# Swapping side chains in a minibinder against a TfoX/Sxy protein

The target is a TfoX/Sxy family protein from Alphaproteobacteria.

Target sequence: MTRIRDLLNLGPVMENRLAEVDITTAEQLARVGVVEAYARLKFAFGAAITLNALYAMEAAIEGLDWRELPDERKRELREAASATSLAGATTARSEPKA

Starting binder: DDLSNEELVERLRKLLAIFERRGSNETIQYLLRKAINGPDSPAMRRIRRRYLKLFRKRFPEYIEEMERQ

Here is the predicted structure of the unmutated complex.
């Protein structure tokens, strides 16, 4: 079991914030997923949480410095986070392409 | 404000019920359940109070509905 503060990119402040939203270990963060973790953090802490937190968590899970996370991965994360925000409306499910 | 942990939990339960009836925002429902079922600690009291303040600001219509019950 790996503490959040022991991950690259994440320290005691982020560890305390994640604990407040029921994420206390690196294994739990990976299981919950960074997009859901970001949604929890954004609700609980508002403007203090930026997209950099989303990138930092994903890079930490992958063992990368967040500055080395590729731009394409950052775009994918932003799109996933935006889709979660839109999923609160019914339009997100009105025309699925499967 | 002087609300006890029990009074805070009661209000959060009413808010959770509203979200459950409307079937919306599962992230908020999850966080409400953790705050409701958490231990009565100083840290949890701060979280419960902060959540009520956030709901009053961001979801005033849910607060109004809660207060009618």
């Amino acid at each position: 079991m790996t503490r959040i503060r022991d991950l690259l990119n994440l320290g005691p402040v982020m560890e305390n914030r994640l604990a407040e939203v029921d994420i206390t270990t690196a294994e739990q963060l990976a299981r919950v997923g960074v997009v859901e973790a970001y949604a929890r953090l954004k609700f609980a802490f508002g403007a203090a949480i930026t997209l950099n937190a989303l990138y930092a968590m994903e890079a930490a899970i992958e063992g990368l410095d967040w500055r080395e996370l590729p731009d394409e991965r950052k775009r994918e994360l932003r799109e996933a986070a935006s889709a979660t925000s839109l999923a609160g409306a019914t339009t997100a499910r009105s025309e699925p392409k499967a | 404000d002087d609300l006890s942990n029990e009074e805070l939990v009661e209000r959060l339960r009413k808010l959770l019920a509203i979200f459950e009836r409307r079937g919306s925002n599962e992230t908020i429902q999850y966080l409400l359940r953790k705050a409701i079922n958490g231990p009565d600690s100083p840290a949890m009291r701060r979280i419960r109070r902060r959540y009520l303040k956030l709901f009053r600001k961001r979801f005033p219509e849910y607060i109004e509905e809660m207060e009618r019950q």

Every structure and binding effect here is computed, not measured.

## 1. What does L31D+I47H do to the starting binder?

Result: Predicted affinity falls sharply, so the starting design remains the running best. The binder's Leu31, in helix 2, rests against target Val21, Arg40 and Phe43, while its Ile47, in helix 3, meets target Glu20. The mutant cannot be placed reliably, probably in part because aspartate brings a charge into a greasy patch.

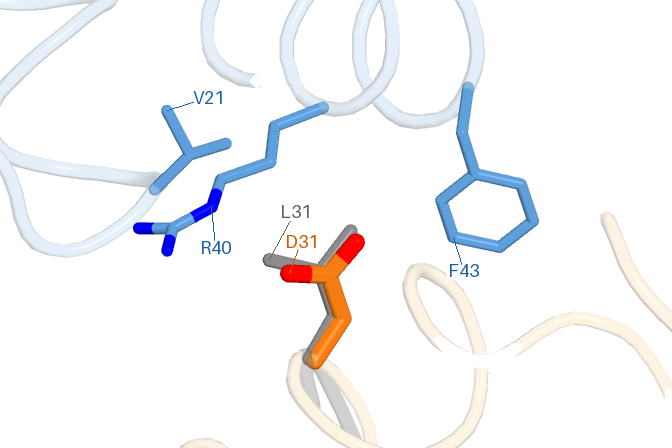
L31D overlaid on the earlier pose, with the old side chain gray, the new one orange, and target Val21, Arg40 and Phe43 blue. Only one of the repeated predictions is pictured each time, with dashes for its possible hydrogen bonds; the text goes by what most predictions agree on, which may be fewer bonds.

## 2. How does R50W+L54M fare in helix 3?

Result: The pair is predicted to be strongly deleterious, and no clear binding mode emerges. Binder Arg50 normally forms a salt bridge with target Glu20 and a hydrogen bond to the backbone of Ala44. Tryptophan cannot supply that charge, which may matter more than replacing binder Leu54, a residue that only grazes the target.

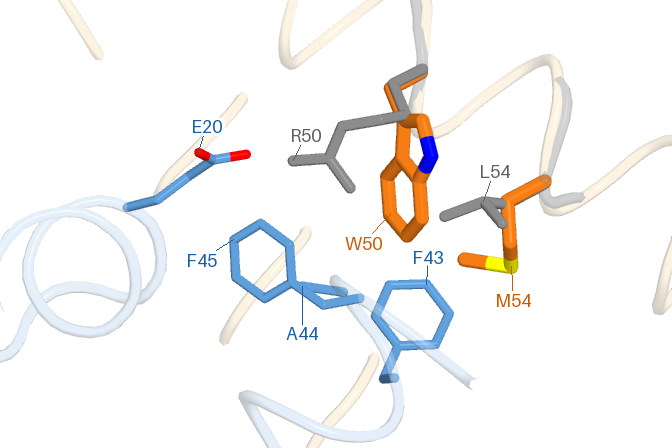
R50W+L54M overlaid on the earlier pose, near target Glu20, Phe43, Ala44 and Phe45.

## 3. What is the effect of A17E+R58D?

Result: These swaps are predicted to be neutral and are not kept. Binder position 17, in helix 1, has no lasting target contact with either side chain. In helix 3, Asp58 gives up the arginine's hydrogen bond to the backbone of target Phe43, which suggests that this bond is dispensable.

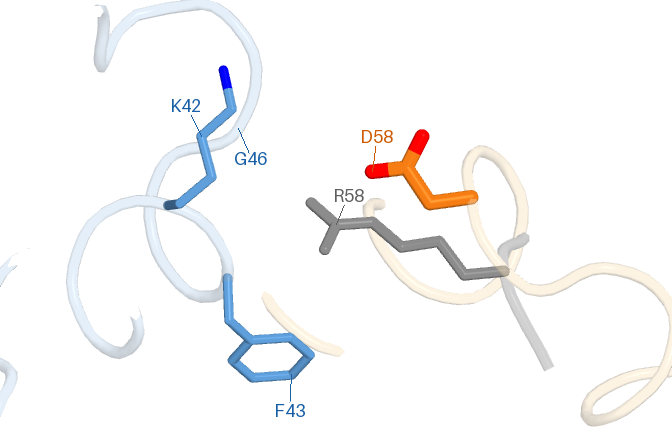
R58D beside target Lys42, Phe43 and Gly46.

## 4. How does helix 2 respond to I28V+Y30E?

Result: The mutant comes out far behind in the prediction, with its placement uncertain. In the running best, Ile28 touches target Phe43, and Tyr30 lies against target Asp22 and Arg40, hydrogen bonding to the aspartate. Valine shortens the reach toward the target's ring, while glutamate may repel the aspartate.

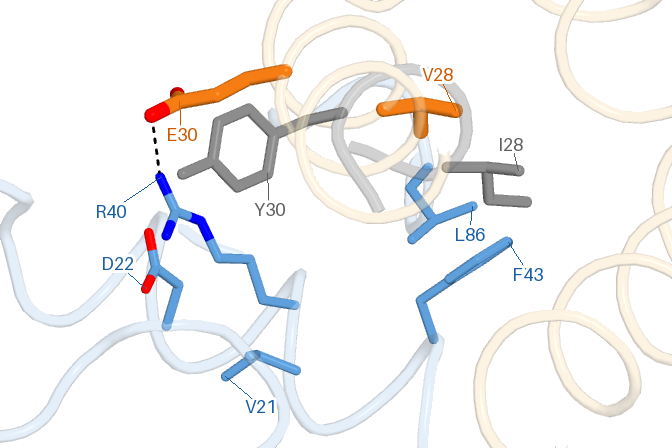
I28V+Y30E with target Val21, Asp22, Arg40 and Phe43.

## 5. What happens with Y51E+R58N?

Result: These helix 3 swaps are predicted to destabilize the complex severely, leaving no trustworthy model of it. Since the binder tolerates losing Arg58 in mutant 3, suspicion falls on Y51E. It replaces an aromatic ring lying against target Phe43 with a charged group that prefers water.

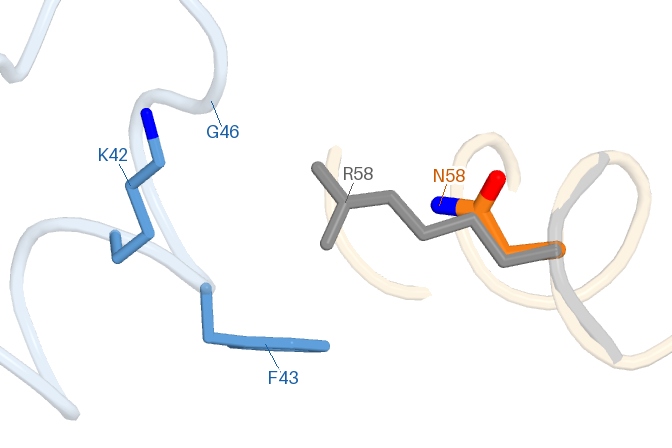
R58N overlaid on the earlier pose, near target Lys42, Phe43 and Gly46.

## 6. How does L54N+F59Y compare?

Result: Predicted affinity rises sharply, and this becomes the running best. Where binder Leu54 only brushes target Phe43 and Ala44, Asn54 hydrogen bonds to their backbone. Tyr59, in the loop after helix 3, adds contact with target Phe43, though binder Arg50 loses its bond to target Ala44. An amide plausibly suits exposed backbone better than leucine does, but either swap could drive the gain.

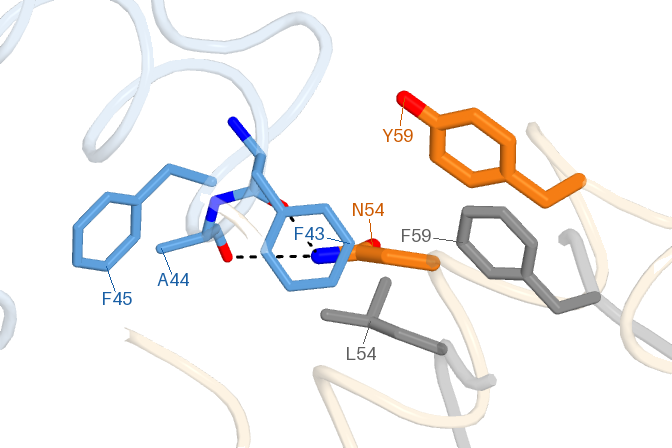
L54N+F59Y with target Phe43, Ala44 and Phe45.

## 7. What follows from Y30L+K34E?

Result: A large drop in affinity is predicted, with no dependable bound structure. Both helix 2 positions normally engage target Asp22, Tyr30 through a hydrogen bond and Lys34 through a salt bridge. Leucine's side chain cannot hydrogen bond and glutamate reverses the charge, so the pair likely fits this acidic spot poorly.

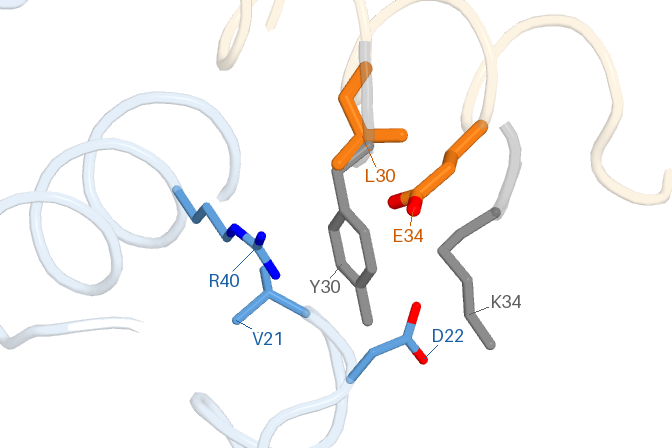
Y30L+K34E beside target Val21, Asp22 and Arg40.

## 8. Where does Y30L+L31A+Y51F land?

Result: It lands far behind the running best in the prediction, and its docking is unresolved. The binder loses the Tyr30 hydrogen bond donor for target Asp22, most of the Leu31 side chain, and the hydroxyl of Tyr51, whose ring adjoins target Phe43 and Ala44. Any of these losses could contribute.

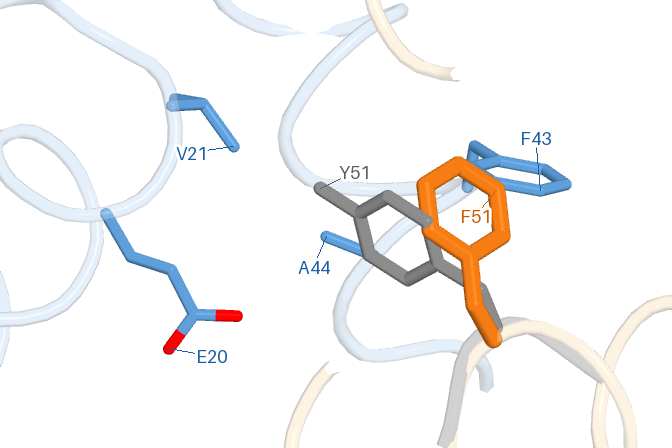
Y51F overlaid on the earlier pose, near target Glu20, Val21, Phe43 and Ala44.

## 9. What does I47L+F55N do in helix 3?

Result: The pair is predicted to be deleterious. Binder Leu47 still meets target Glu20, and binder Asn55 still meets target Phe43. The binder even gains a Leu32 contact with that ring and recovers the Arg50 bond to target Ala44. Contacts alone do not explain the decline, though asparagine may be a poorer partner for an aromatic ring.

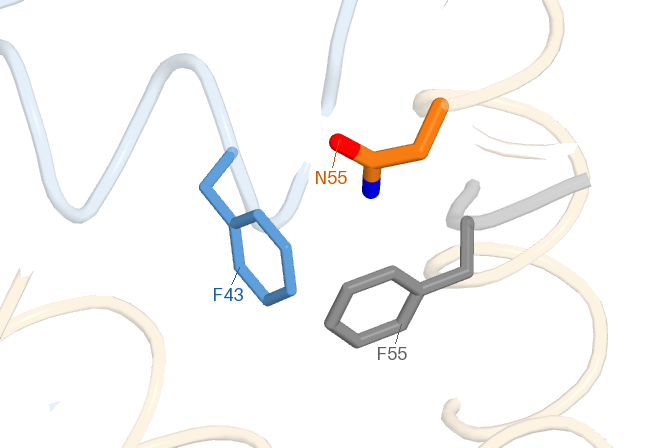
F55N next to target Phe43.

## 10. How does the binder take I47S+Y51Q+R58F?

Result: Computed affinity falls steeply, and no convincing complex forms in the model. Helix 3 trades Ile47, against target Glu20, and Tyr51, against target Phe43 and Ala44, for smaller polar residues, which probably erodes packing. Its new Phe58 also cannot reproduce the arginine's hydrogen bond, made in the running best to the backbone of target Lys42.

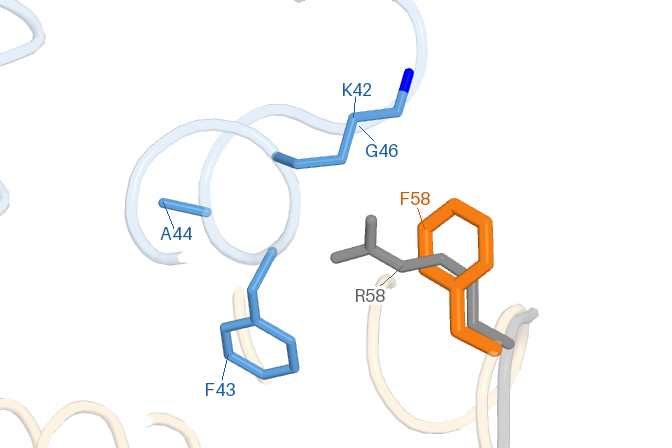
R58F overlaid on the earlier pose, near target Lys42, Phe43, Ala44 and Gly46.

## 11. What comes of V9I+S24D+M44E?

Result: The combination is predicted to be beneficial and is carried forward. Binder positions 9, in helix 1, and 44, in helix 3, make no persistent target contact before or after. Asp24, in a binder loop, just reaches target Leu86. The contacts offer no clear reason for the gain.

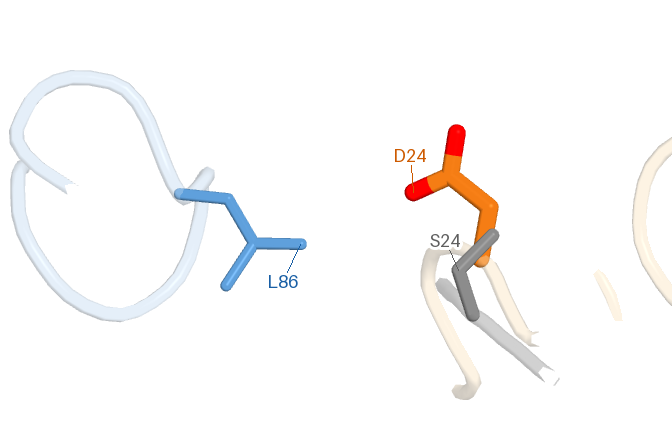
S24D near target Leu86.

## 12. How does F55L+R58Y perform?

Result: It comes out ahead in the prediction and becomes the running best. In helix 3, Leu55 keeps a nonpolar contact with target Phe43, and binder Asn54 now nestles against that residue too. Tyr58 forfeits the bond to target Lys42 and finds no steady partner. Helix 3 may sit more snugly, but neither swap can be credited alone.

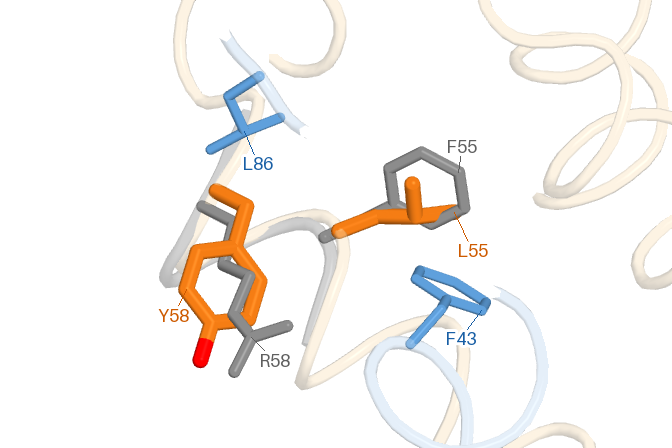
F55L+R58Y with target Phe43 and Leu86, the old binder overlaid on the new pose.

## 13. What changes with L31F+R46D?

Result: Predicted affinity falls. Binder Phe31 keeps the leucine's partners and adds target Asp22, while Asp46 loses a glancing contact with target Glu20. The binder shifts, gaining polar links through Lys34, Arg50 and Tyr51, but its Thr27 no longer lies snugly against target Glu36, Ala39 and Arg40. The larger ring may pry that end of helix 2 away.

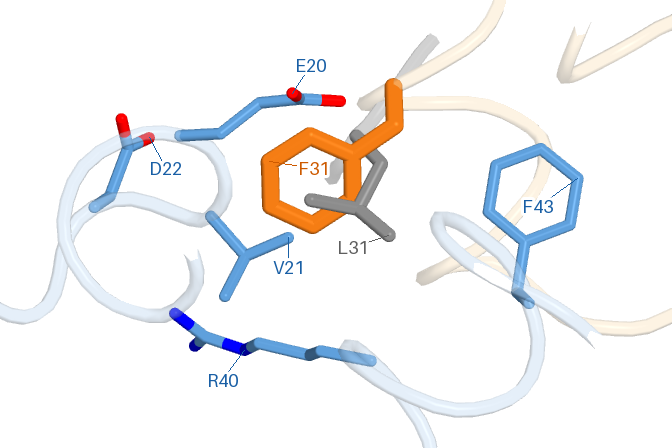
L31F among target Glu20, Val21, Asp22, Arg40 and Phe43.

## 14. What is predicted for T27Y+I47V+N54P?

Result: The swaps are predicted to destabilize the complex greatly, and its geometry is left in doubt. Tyrosine may be too bulky where binder Thr27 hydrogen bonds to target Glu36, and Val47 offers target Glu20 less surface. Proline removes the Asn54 amide that bonds to the backbone of target Phe43, and it could also kink helix 3.

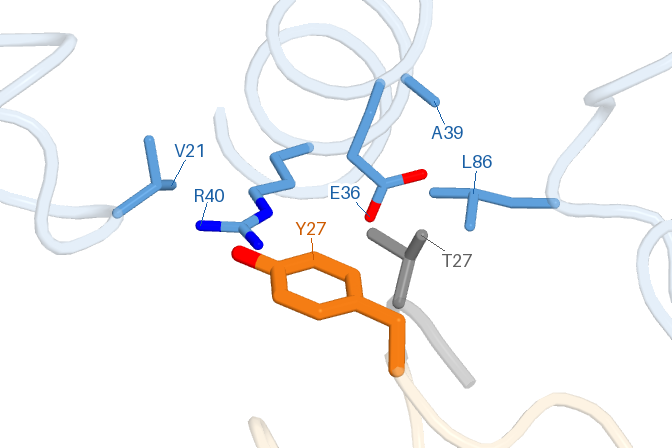
T27Y with target Glu36, Ala39 and Arg40.

## 15. How does I47V+Y51R turn out?

Result: The prediction puts this mutant far behind. Binder Val47 still touches target Glu20. Binder Arg51 forms a salt bridge and a backbone hydrogen bond with that glutamate while staying against target Phe43. These new links apparently cannot make up for losing the tyrosine ring, trimming the isoleucine, or both.

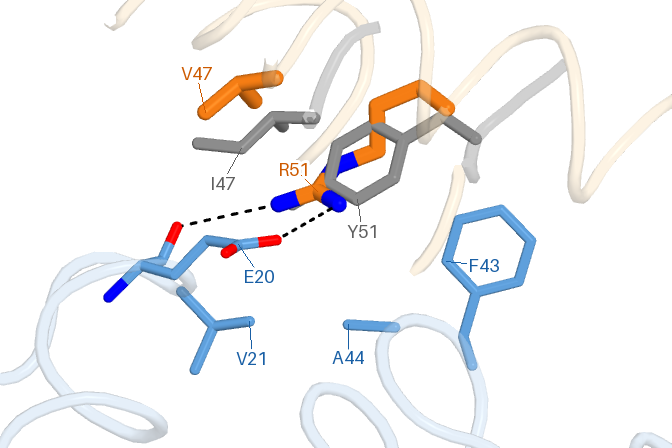
I47V+Y51R with target Glu20, Val21, Phe43 and Ala44.

## 16. What about T27V+Y30W+Y51F?

Result: The trio is predicted to be highly deleterious, with no settled binding mode. Each swap removes a binder hydroxyl. Thr27 and Tyr30 normally hydrogen bond to target Glu36 and Asp22, respectively, so lost polar pairing is a plausible cause. Tryptophan's bulk or the change at binder position 51 could also count.

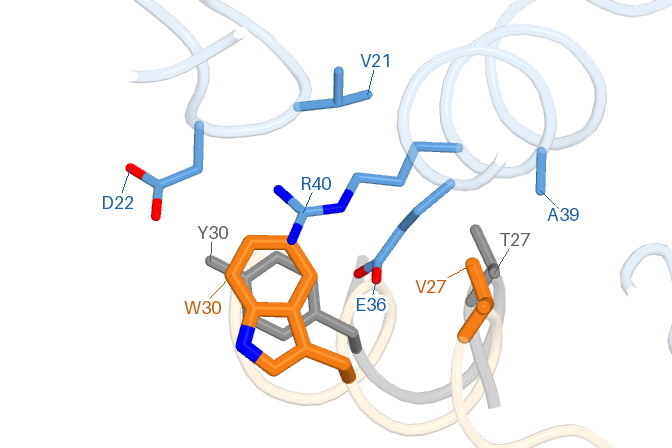
T27V+Y30W with target Asp22, Glu36, Ala39 and Arg40.

## 17. How does L31R+Y51F affect the complex?

Result: Modelled affinity plunges, and the binder has no reliable position. Arginine puts a long, charged side chain where binder Leu31 fits among target Val21, Arg40 and Phe43, risking both crowding and repulsion. Y51F again accompanies another swap, so its own effect is unknown.

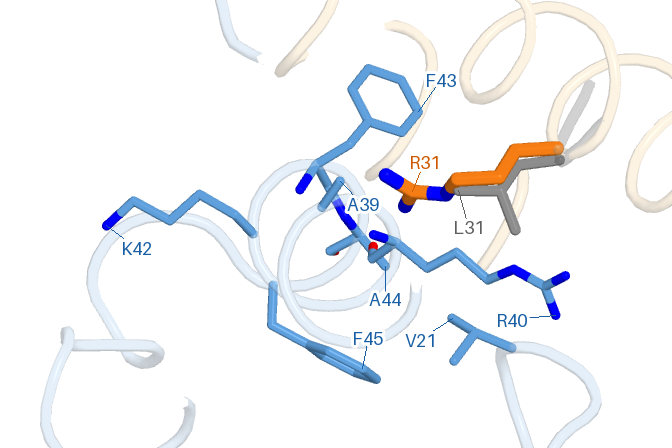
L31R overlaid on the earlier pose, near target Val21, Arg40 and Phe43.

## 18. What does L55E+Y58F bring?

Result: The mutant comes out far behind in the prediction. Binder Glu55 keeps only faint contact with target Phe43, and binder Phe58 settles against target Lys42 and Gly46. The binder shifts and picks up polar links through Lys34, Arg50 and Tyr59. Replacing leucine with a charge beside the target's ring probably outweighs these additions.

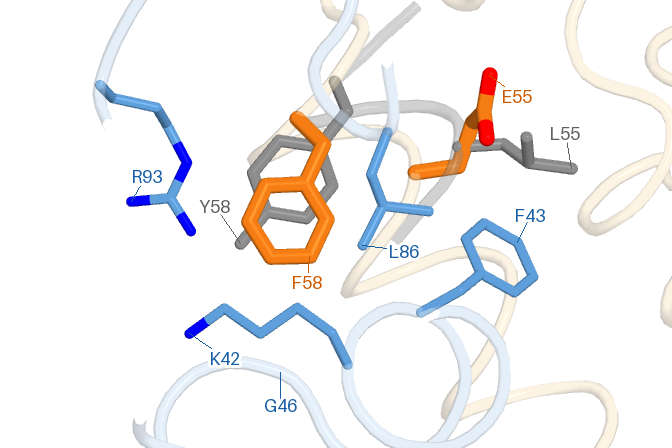
L55E+Y58F with target Lys42, Phe43, Gly46 and Leu86.

## What does this target want from a binder?

Mutant 12 is the best overall and is predicted to bind far better than the start. It carries V9I+S24D+M44E+L54N+F55L+R58Y+F59Y.

Final binder: DDLSNEELIERLRKLLAIFERRGDNETIQYLLRKAINGPDSPAERRIRRRYLKNLRKYYPEYIEEMERQ

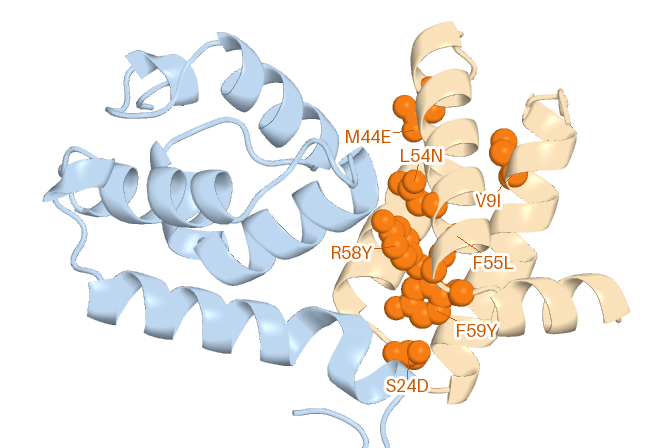
The final complex, with the target pale blue, the binder pale orange, and side chains that differ from the start as orange spheres.

The predictions favor surrounding target Phe43 with nonpolar and aromatic side chains from helices 2 and 3: Ile28, Leu31, Tyr51 and Leu55. They also favor a small amide at binder position 54, where it can hydrogen bond to the target backbone, although that gain arrives together with Tyr59.

Around this core, the target's acids take hydrogen bond donors and positive charges. Binder Thr27 pairs with target Glu36, binder Tyr30 and Lys34 meet target Asp22, and binder Arg50 forms a salt bridge with target Glu20, with binder Ile47 alongside. Arginine at binder position 58 appears optional.

The predictions disfavor mutants with a charge or a marked size change at binder position 31, a polar residue at 55, proline at 54, or replacements for Thr27, Tyr30, Lys34, Ile47, Arg50 or Tyr51. These preferences are inferred from combined swaps, and they suggest that extra polar contacts seldom repay disturbed packing.